# Interface mutations in a minibinder against a CBS domain-containing protein

The starting design was a helical minibinder of 76 residues, modelled with its first and third helices lying against a CBS domain-containing protein from Actinomycetota.

Target sequence: MFVQDIMVSDLVTIGPSASIADAAAVMLQKGTTSLFVTHSDKLLGIITDSDILYSVVAQGFAPTEHQIWEFMDFNPPIANPGMDILALISLMDRYRLTKLPVIEEGKLIGTVTLADIAAKLDLM

Starting binder sequence: MLNKDNGKNVIEFYRDIAEKYGMPESKKKLEEILEKLNDPDFTDEEAVALMNKEEPFIKSFPAAGRPKALAAKRAQ

The two are predicted to dock like this:
């Protein structure tokens, strides 16, 4: 079983030059705690609700006055469509992540979550 | 982690940031990194190592340009 067998194409993304306030609003509107930061379908990084709380708000920065690229994780772990599911689970565990971007030929093509893995395994 | 193609995308973005904010020494360093990533003989393993090595430099961009100046103005 490979990442391509369980990944979904329902992406919640944002541009790197949007404000931190915009990122928080998208998270609220979409009901998600993380956004993939993209430009022209290319992944640049990941921004989370924890980044906003601890690196922006707690540090006294105004969310309306700062852009996502200033705080995003530009070096996140990524998955590819041919990655084995056990390798994917190990990667998620190592980085303490439940959601990873799926990249093929430099383009963000999907997302894979621990919940999606669990749902697929239950159907088998 | 990142492969060579993703490393190139990230470095190109930060090169453009360095250009936009007038950071010529940072731009030059990012161009040197990009030259390595564009080398057809440079492997994905080498690209991961290079991005990890350069992470502190790239993380310094927000601190180099904006947040300290705003904090200093508010304190006065």
């Amino acid at each position: 079983m490979f990442v391509q067998d369980i990944m979904v194409s329902d992406l919640v993304t944002i541009g790197p030059s949007a404000s931190i306030a915009d990122a928080a609003a998208v998270m609220l509107q979409k009901g998600t705690t993380s956004l993939f930061v993209t430009h022209s379908d290319k992944l640049l990084g990941i921004i989370t609700d924890s980044d906003i709380l601890y690196s922006v708000v707690a540090q006294g920065f105004a969310p309306t006055e700062h852009q996502i690229w200033e705080f995003m994780d530009f070096n996140p772990p990524i998955a590819n469509p041919g990655m084995d599911i056990l390798a994917l689970i190990s990667l998620m565990d190592r980085y303490r992540l439940t959601k990873l971007p799926v990249i093929e030929e430099g383009k963000l093509i999907g997302t894979v979550t621990l919940a999606d893995i669990a749902a697929k395994l239950d159907l088998m | 982690m990142l492969n060579k193609d993703n490393g190139k995308n990230v470095i190109e973005f930060y090169r453009d940031i360095a250009e936009k904010y007038g950071m010529p020494e940072s731009k030059k360093k990012l161009e040197e990194i990009l030259e390595k990533l564009n080398d057809p003989d440079f492997t994905d393993e080498e690209a991961v190592a290079l991005m990890n090595k350069e992470e502190p430099f790239i993380k310094s961009f927000p601190a180099a340009g904006r947040p300290k100046a705003l904090a200093a103005k508010r304190a006065q």

On helix 1, binder V10, F13, Y14, I17 and Y21 covered a hydrophobic patch formed by target P16, L44, W69, M72 and F74. From helix 3, binder E55, I58 and K59 gathered around target F74, while R66 formed a salt bridge with target E70. All structures and outcomes were computed rather than measured, with each effect judged by comparing predicted interfaces. Each variant was made from, and compared with, the best design so far, called the parent.

## Y14->F

With Y14->F in helix 1, the variant ranked level with the parent and was not kept. Removing the hydroxyl cost a hydrogen bond to the backbone of target W69, but the ring still lay against target W69, M72 and F74. The hydrogen bond therefore appeared dispensable.

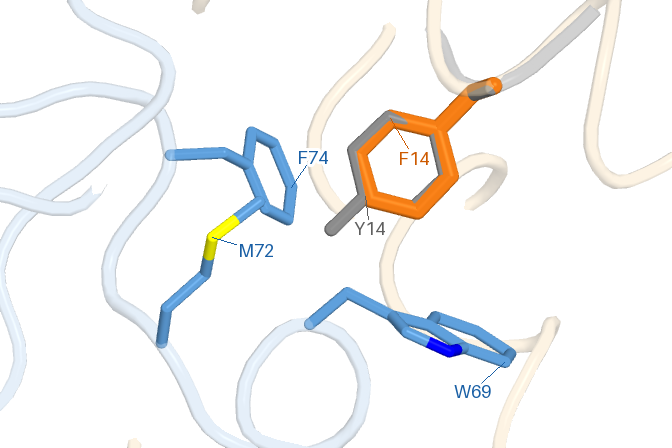
Y14->F, with the old side chain in gray, the new one in orange and target W69, M72 and F74 in blue. In every panel, a dashed line is a polar contact in that particular model; some don't hold up in repeat predictions, and the text doesn't count them.

## Y14->E and R66->Y

Together, Y14->E and R66->Y were predicted to diminish binding greatly. The model could not place this variant reliably, so its contacts were unknown. Putting a carboxylate beside the hydrophobic patch and removing the charged partner of target E70 were both plausible causes.

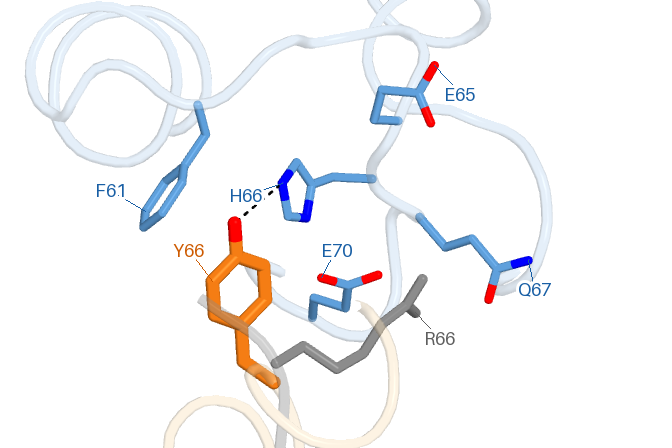
R66->Y near target F61, H66 and E70.

## L2->K, D5->E, N6->D and Y21->F

The helix 1 mutations L2->K, D5->E, N6->D and Y21->F made the design far less likely to bind, by the model. No dependable binding arrangement emerged. In the parent, the first three residues had only grazed the target and Y21 had rested on target W69, so the old contacts did not explain so large a loss.

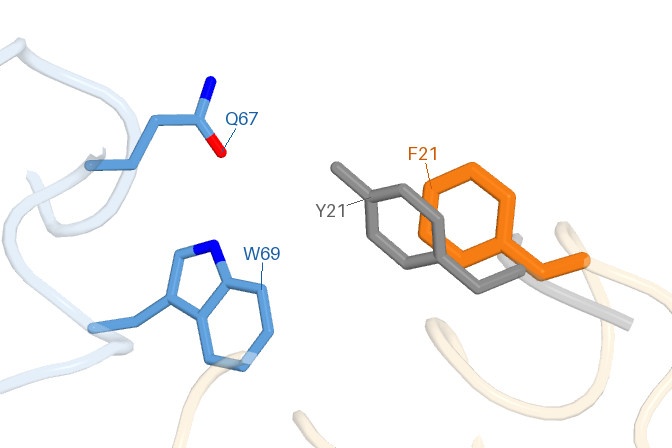
Y21->F near target Q67 and W69, with the variant superimposed on the parent's pose.

## G65->A

Predicted affinity rose sharply with G65->A in helix 3, and this variant became the parent. Glycine had made no consistent contact, whereas the new methyl group sat against target W69. Alanine also favors helices more than glycine does, so it may have steadied this segment.

Next door, binder R66 gained contact with target F61 and a hydrogen bond to the backbone of target E70, and in helix 1, N3 reached target I78. These gains apparently outweighed the loss of hydrogen bonds from binder N9 and Y14 to the target backbone, and of contact between binder F13 and target M72.

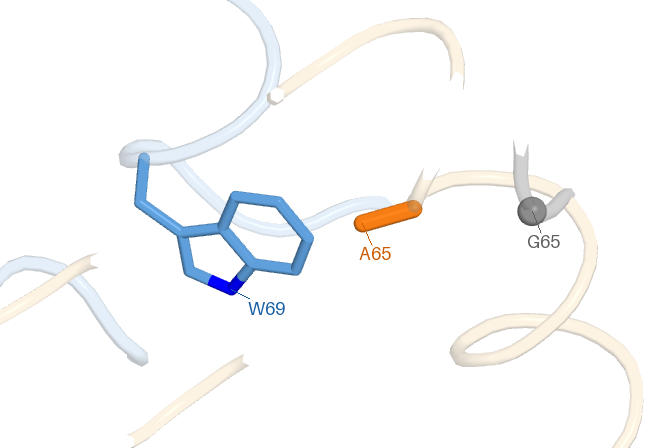
G65->A beside target W69.

## K59->L and R66->N

A variant carrying K59->L and R66->N ranked far lower than the new parent. Leucine preserved the contact with target F74. Arginine, however, had lain against target F61, H66, E70 and F71, and the short, neutral asparagine only brushed that area and made no salt bridge. The binder shifted, and its A69 and L70 left target W69 and E65, respectively. Losing arginine seemed the likelier cause, although it was not tested alone.

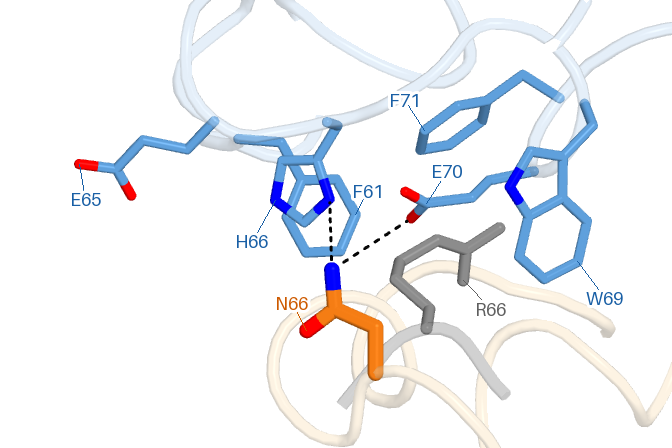
R66->N among target F61, H66, E70 and F71.

## K59->R and R66->P

The pair K59->R and R66->P was computed to be strongly unfavorable. Binder R59 still met target F74, but P66 made no lasting contact, and the binder moved so that A65 and A69 came off target W69. Proline lacks both the charge of arginine and a backbone amide hydrogen, so it may have disturbed helix 3 as well as removing the salt bridge.

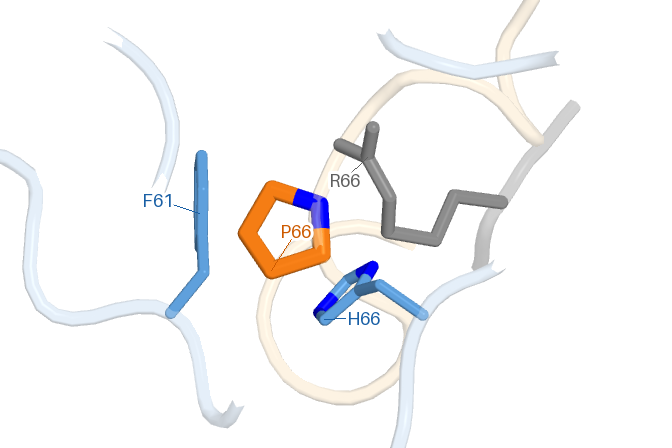
R66->P near target F61 and H66, with the parent superimposed on the variant's pose.

## Y14->F and P62->T

Combining Y14->F with P62->T was predicted to boost binding, and both mutations were carried forward. In this parent, Y14 had only skimmed the hydrophobic patch, whereas F14 settled against target M72 and F74. In helix 3, T62 kept proline's contact with target W69 but not with E70. Binder Y21 regained target W69 and N52 hydrogen-bonded to target N75, although E55 drew near the like charge of target D73.

Relieving the helix of a proline may have helped. Y14->F had been neutral alone, but in a different parent, so the credit could not be divided.

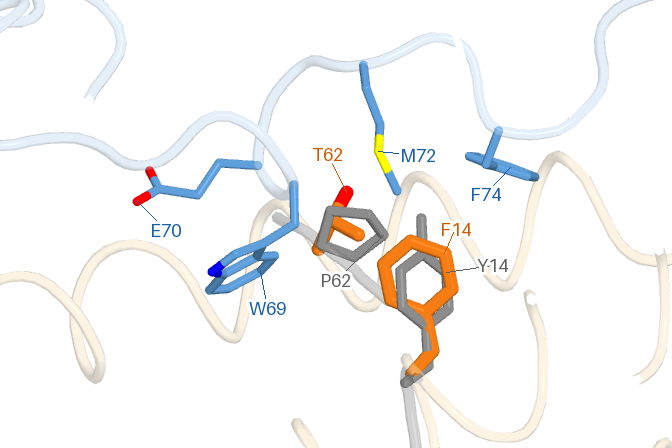
Y14->F and P62->T with target W69, E70, M72 and F74.

## I17->E

Predicted affinity was essentially unchanged by I17->E, and the parent was retained. This helix 1 isoleucine had rested on target W69, which glutamate scarcely reached. Binder E55 also ceased to crowd target D73. Either these effects offset each other or the isoleucine contact contributed little.

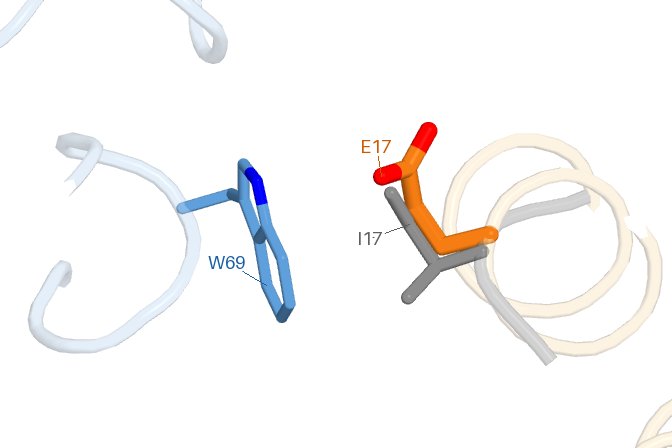
I17->E beside target W69.

## I17->E and K29->R

When I17->E was paired with K29->R, the variant again ranked alongside the parent and was set aside. Binder E17 remained at the edge of target W69. Position 29, on helix 2, had no regular target contact as either lysine or arginine, consistent with a neutral exchange.

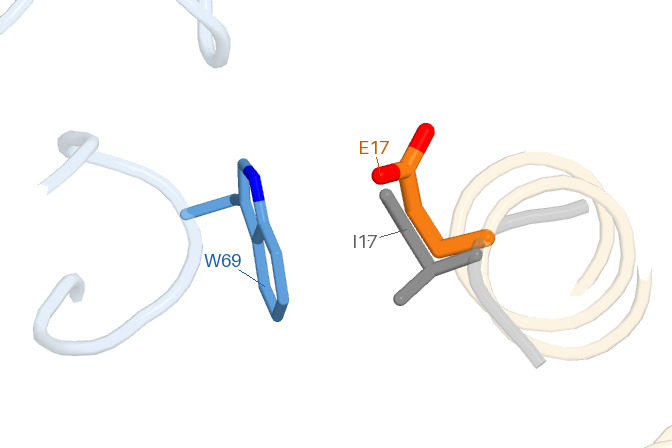
I17->E in the double mutant, with target W69.

## N6->Y, F13->W, I17->L and A65->Y

The mutations N6->Y, F13->W, I17->L and A65->Y were together computed to be unfavorable. Unlike the loosely placed asparagine, Y6 lay against target L43, L44, P76 and I78 and hydrogen-bonded to the target backbone. Binder W13 traded target M72 for H39, while L17 and Y65 stayed on target W69.

However, binder Y21 and A69 lost target W69, and K73 lost target E65. The larger rings may have crowded the fit around the target's tryptophan, cancelling any benefit of the new contacts.

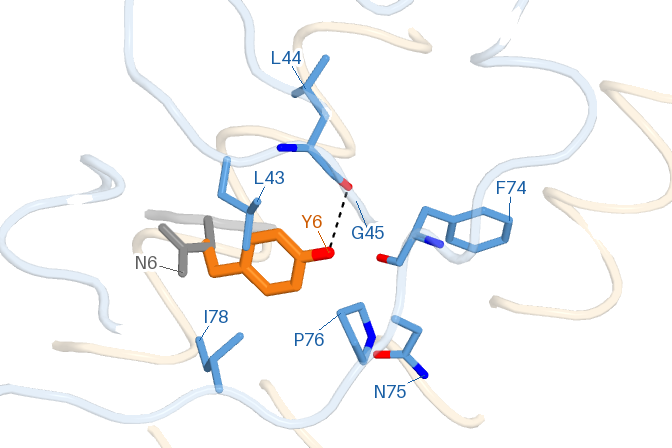
N6->Y with target L43, L44, F74, P76 and I78.

## M1->G, L2->T, G7->A and K29->R

The variant with M1->G, L2->T, G7->A and K29->R ranked higher and became the parent. Binder L2 had touched target N75, whereas T2 lay against target I78, N80 and I103, and binder N6 also engaged I78. The start of helix 1 thus seemed better seated.

Binder G1 gave up methionine's marginal contacts, and neither A7 nor R29 engaged the target, though alanine may have stabilized the helix. No single mutation could be credited.

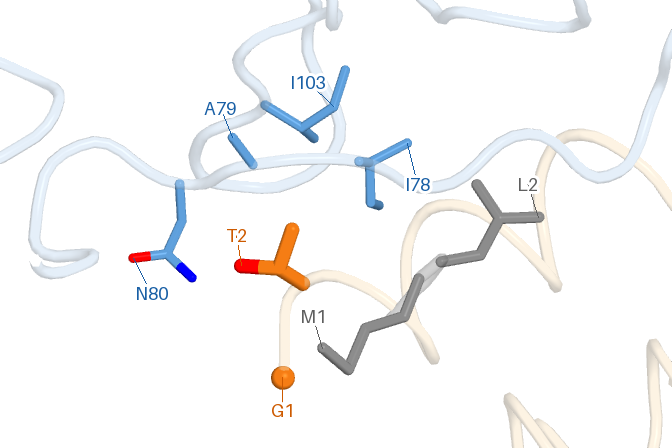
L2->T and M1->G near target I78, N80 and I103, with the earlier binder superimposed on the new pose.

## D5->N, E55->Q, R66->Y and R74->Y

Predicted affinity fell steeply with D5->N, E55->Q, R66->Y and R74->Y. Binder position 5 had been peripheral. At position 55, glutamine removed the like-charge pairing with target D73 but lost the hydrogen bond to target N75. Binder Y66 still touched target H66 and E70 but not F61 or F71, and Y74 offered target E65 a hydrogen bond in place of a salt bridge. Removing the positive charges facing both target glutamates probably contributed to the fall.

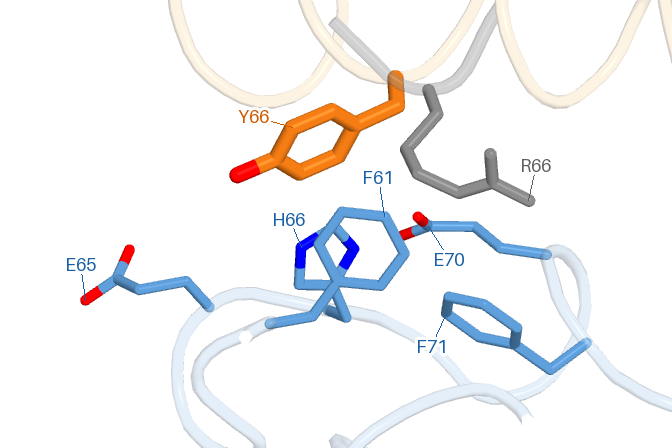
R66->Y among target F61, H66, E70 and F71.

## F13->W, F14->N, R66->Q and L70->I

By the model, F13->W, F14->N, R66->Q and L70->I left the design less likely to bind. Binder W13 lost target M72, and the small, polar N14 abandoned both M72 and F74. In helix 3, Q66 hydrogen-bonded to target H66 and E70 without supplying a charge, while I70 met target H66 instead of E65. Poorer hydrophobic cover and the missing salt bridge could each have mattered.

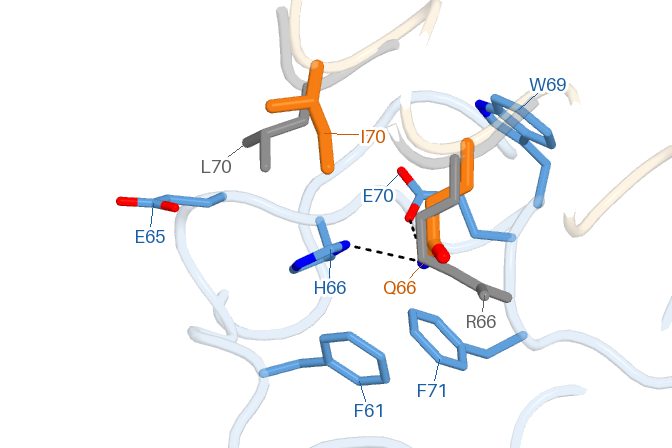
R66->Q and L70->I with target F61, E65, H66 and E70.

## A65->V, L70->F, K73->Y and R74->F

Introducing A65->V, L70->F, K73->Y and R74->F into helix 3 was predicted to diminish binding. Binder V65 and F70 kept their respective partners, target W69 and E65. However, Y73 lost lysine's contact with that glutamate, F74 could not form the salt bridge to it, and binder Y21 left target W69. This acidic part of the target seemed better served by flexible, basic side chains than by aromatic rings.

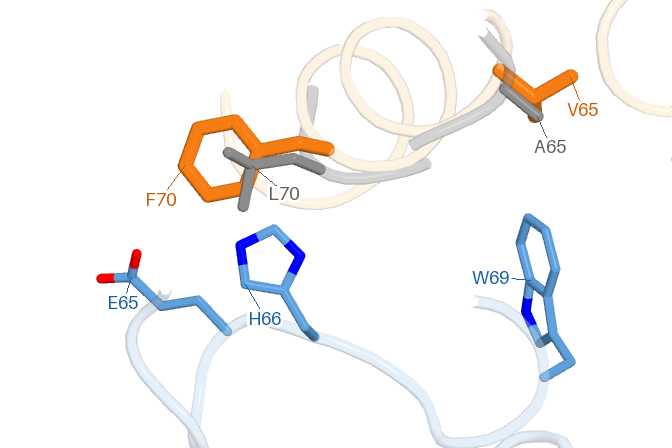
L70->F and A65->V with target E65, H66 and W69.

## T2->A

The mutation T2->A was computed to be neutral and was not adopted. Alanine kept target I103 but lost I78 and N80, and binder N3 also left I78. Meanwhile, binder D5 and N6 gained hydrogen bonds to the backbones of target G106 and L43, respectively. The start of helix 1 apparently had more than one comparable way to sit.

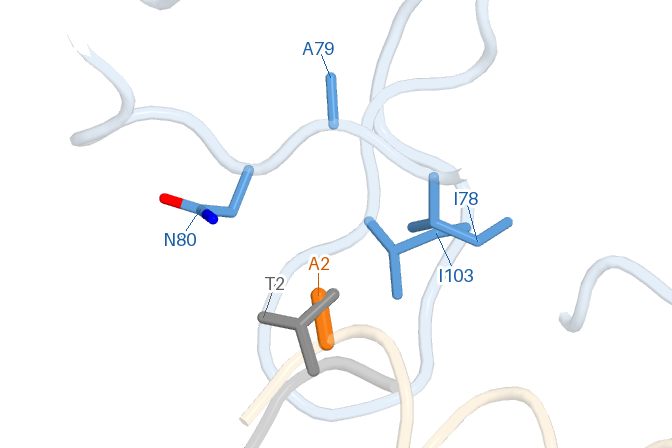
T2->A near target I78, N80 and I103.

## I17->E, K59->E, R66->F and K73->R

With I17->E, K59->E, R66->F and K73->R, the variant ranked lower. Binder E17 only grazed target W69, while E59 stayed on target F74. Binder F66 preserved contact with target F61, H66 and E70 but none of arginine's polar bonds. Although R73 formed its own salt bridge to target E70 and hydrogen-bonded to target E65 and Q67, this seemed not to compensate. Adding glutamates near an acidic surface may also have hurt.

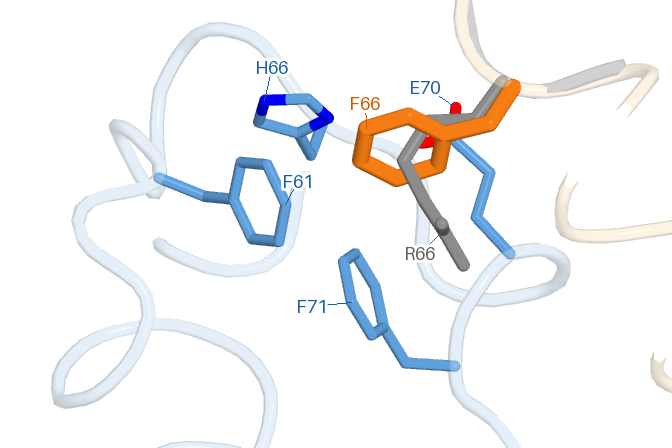
R66->F among target F61, H66, E70 and F71.

## The resulting design

The best design carried M1->G, L2->T, G7->A, Y14->F, K29->R, P62->T and G65->A. It ranked far higher than the starting design, and its interface was predicted with confidence.

Final binder sequence: GTNKDNAKNVIEFFRDIAEKYGMPESKKRLEEILEKLNDPDFTDEEAVALMNKEEPFIKSFTAAARPKALAAKRAQ

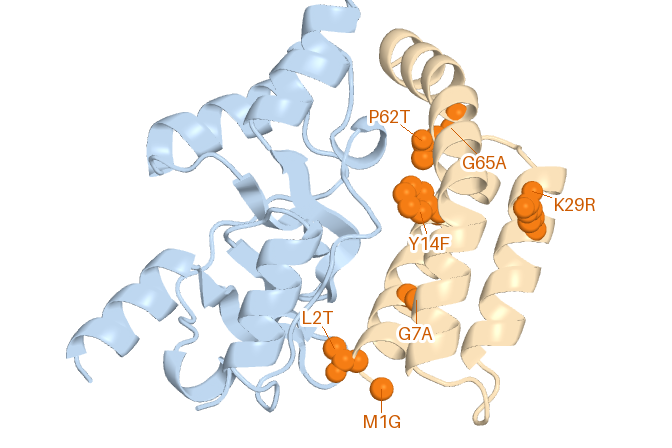
The final complex, with the target in pale blue, the binder in pale orange and side chains that differ from the start as orange spheres.

The predictions favored a binder that covered target L44, W69, M72 and F74 with nonpolar side chains, including V10, F13, I58 and an aromatic ring at position 14. Alanine at binder position 65, against target W69, gave the only gain traceable to one mutation. The best design also had threonine rather than proline at position 62, whereas position 2 accepted threonine or alanine and position 17 tolerated glutamate.

Beside this patch, the predictions favored long, basic side chains, with binder R66 facing target E70, and K73 and R74 facing target E65. Every variant that replaced R66 ranked lower, although each carried other mutations. With the same caveat, the predictions argued against polar, nonaromatic residues at binder position 14, bulkier residues at 13 and 65, and aromatic replacements for the positive charges at the end of helix 3.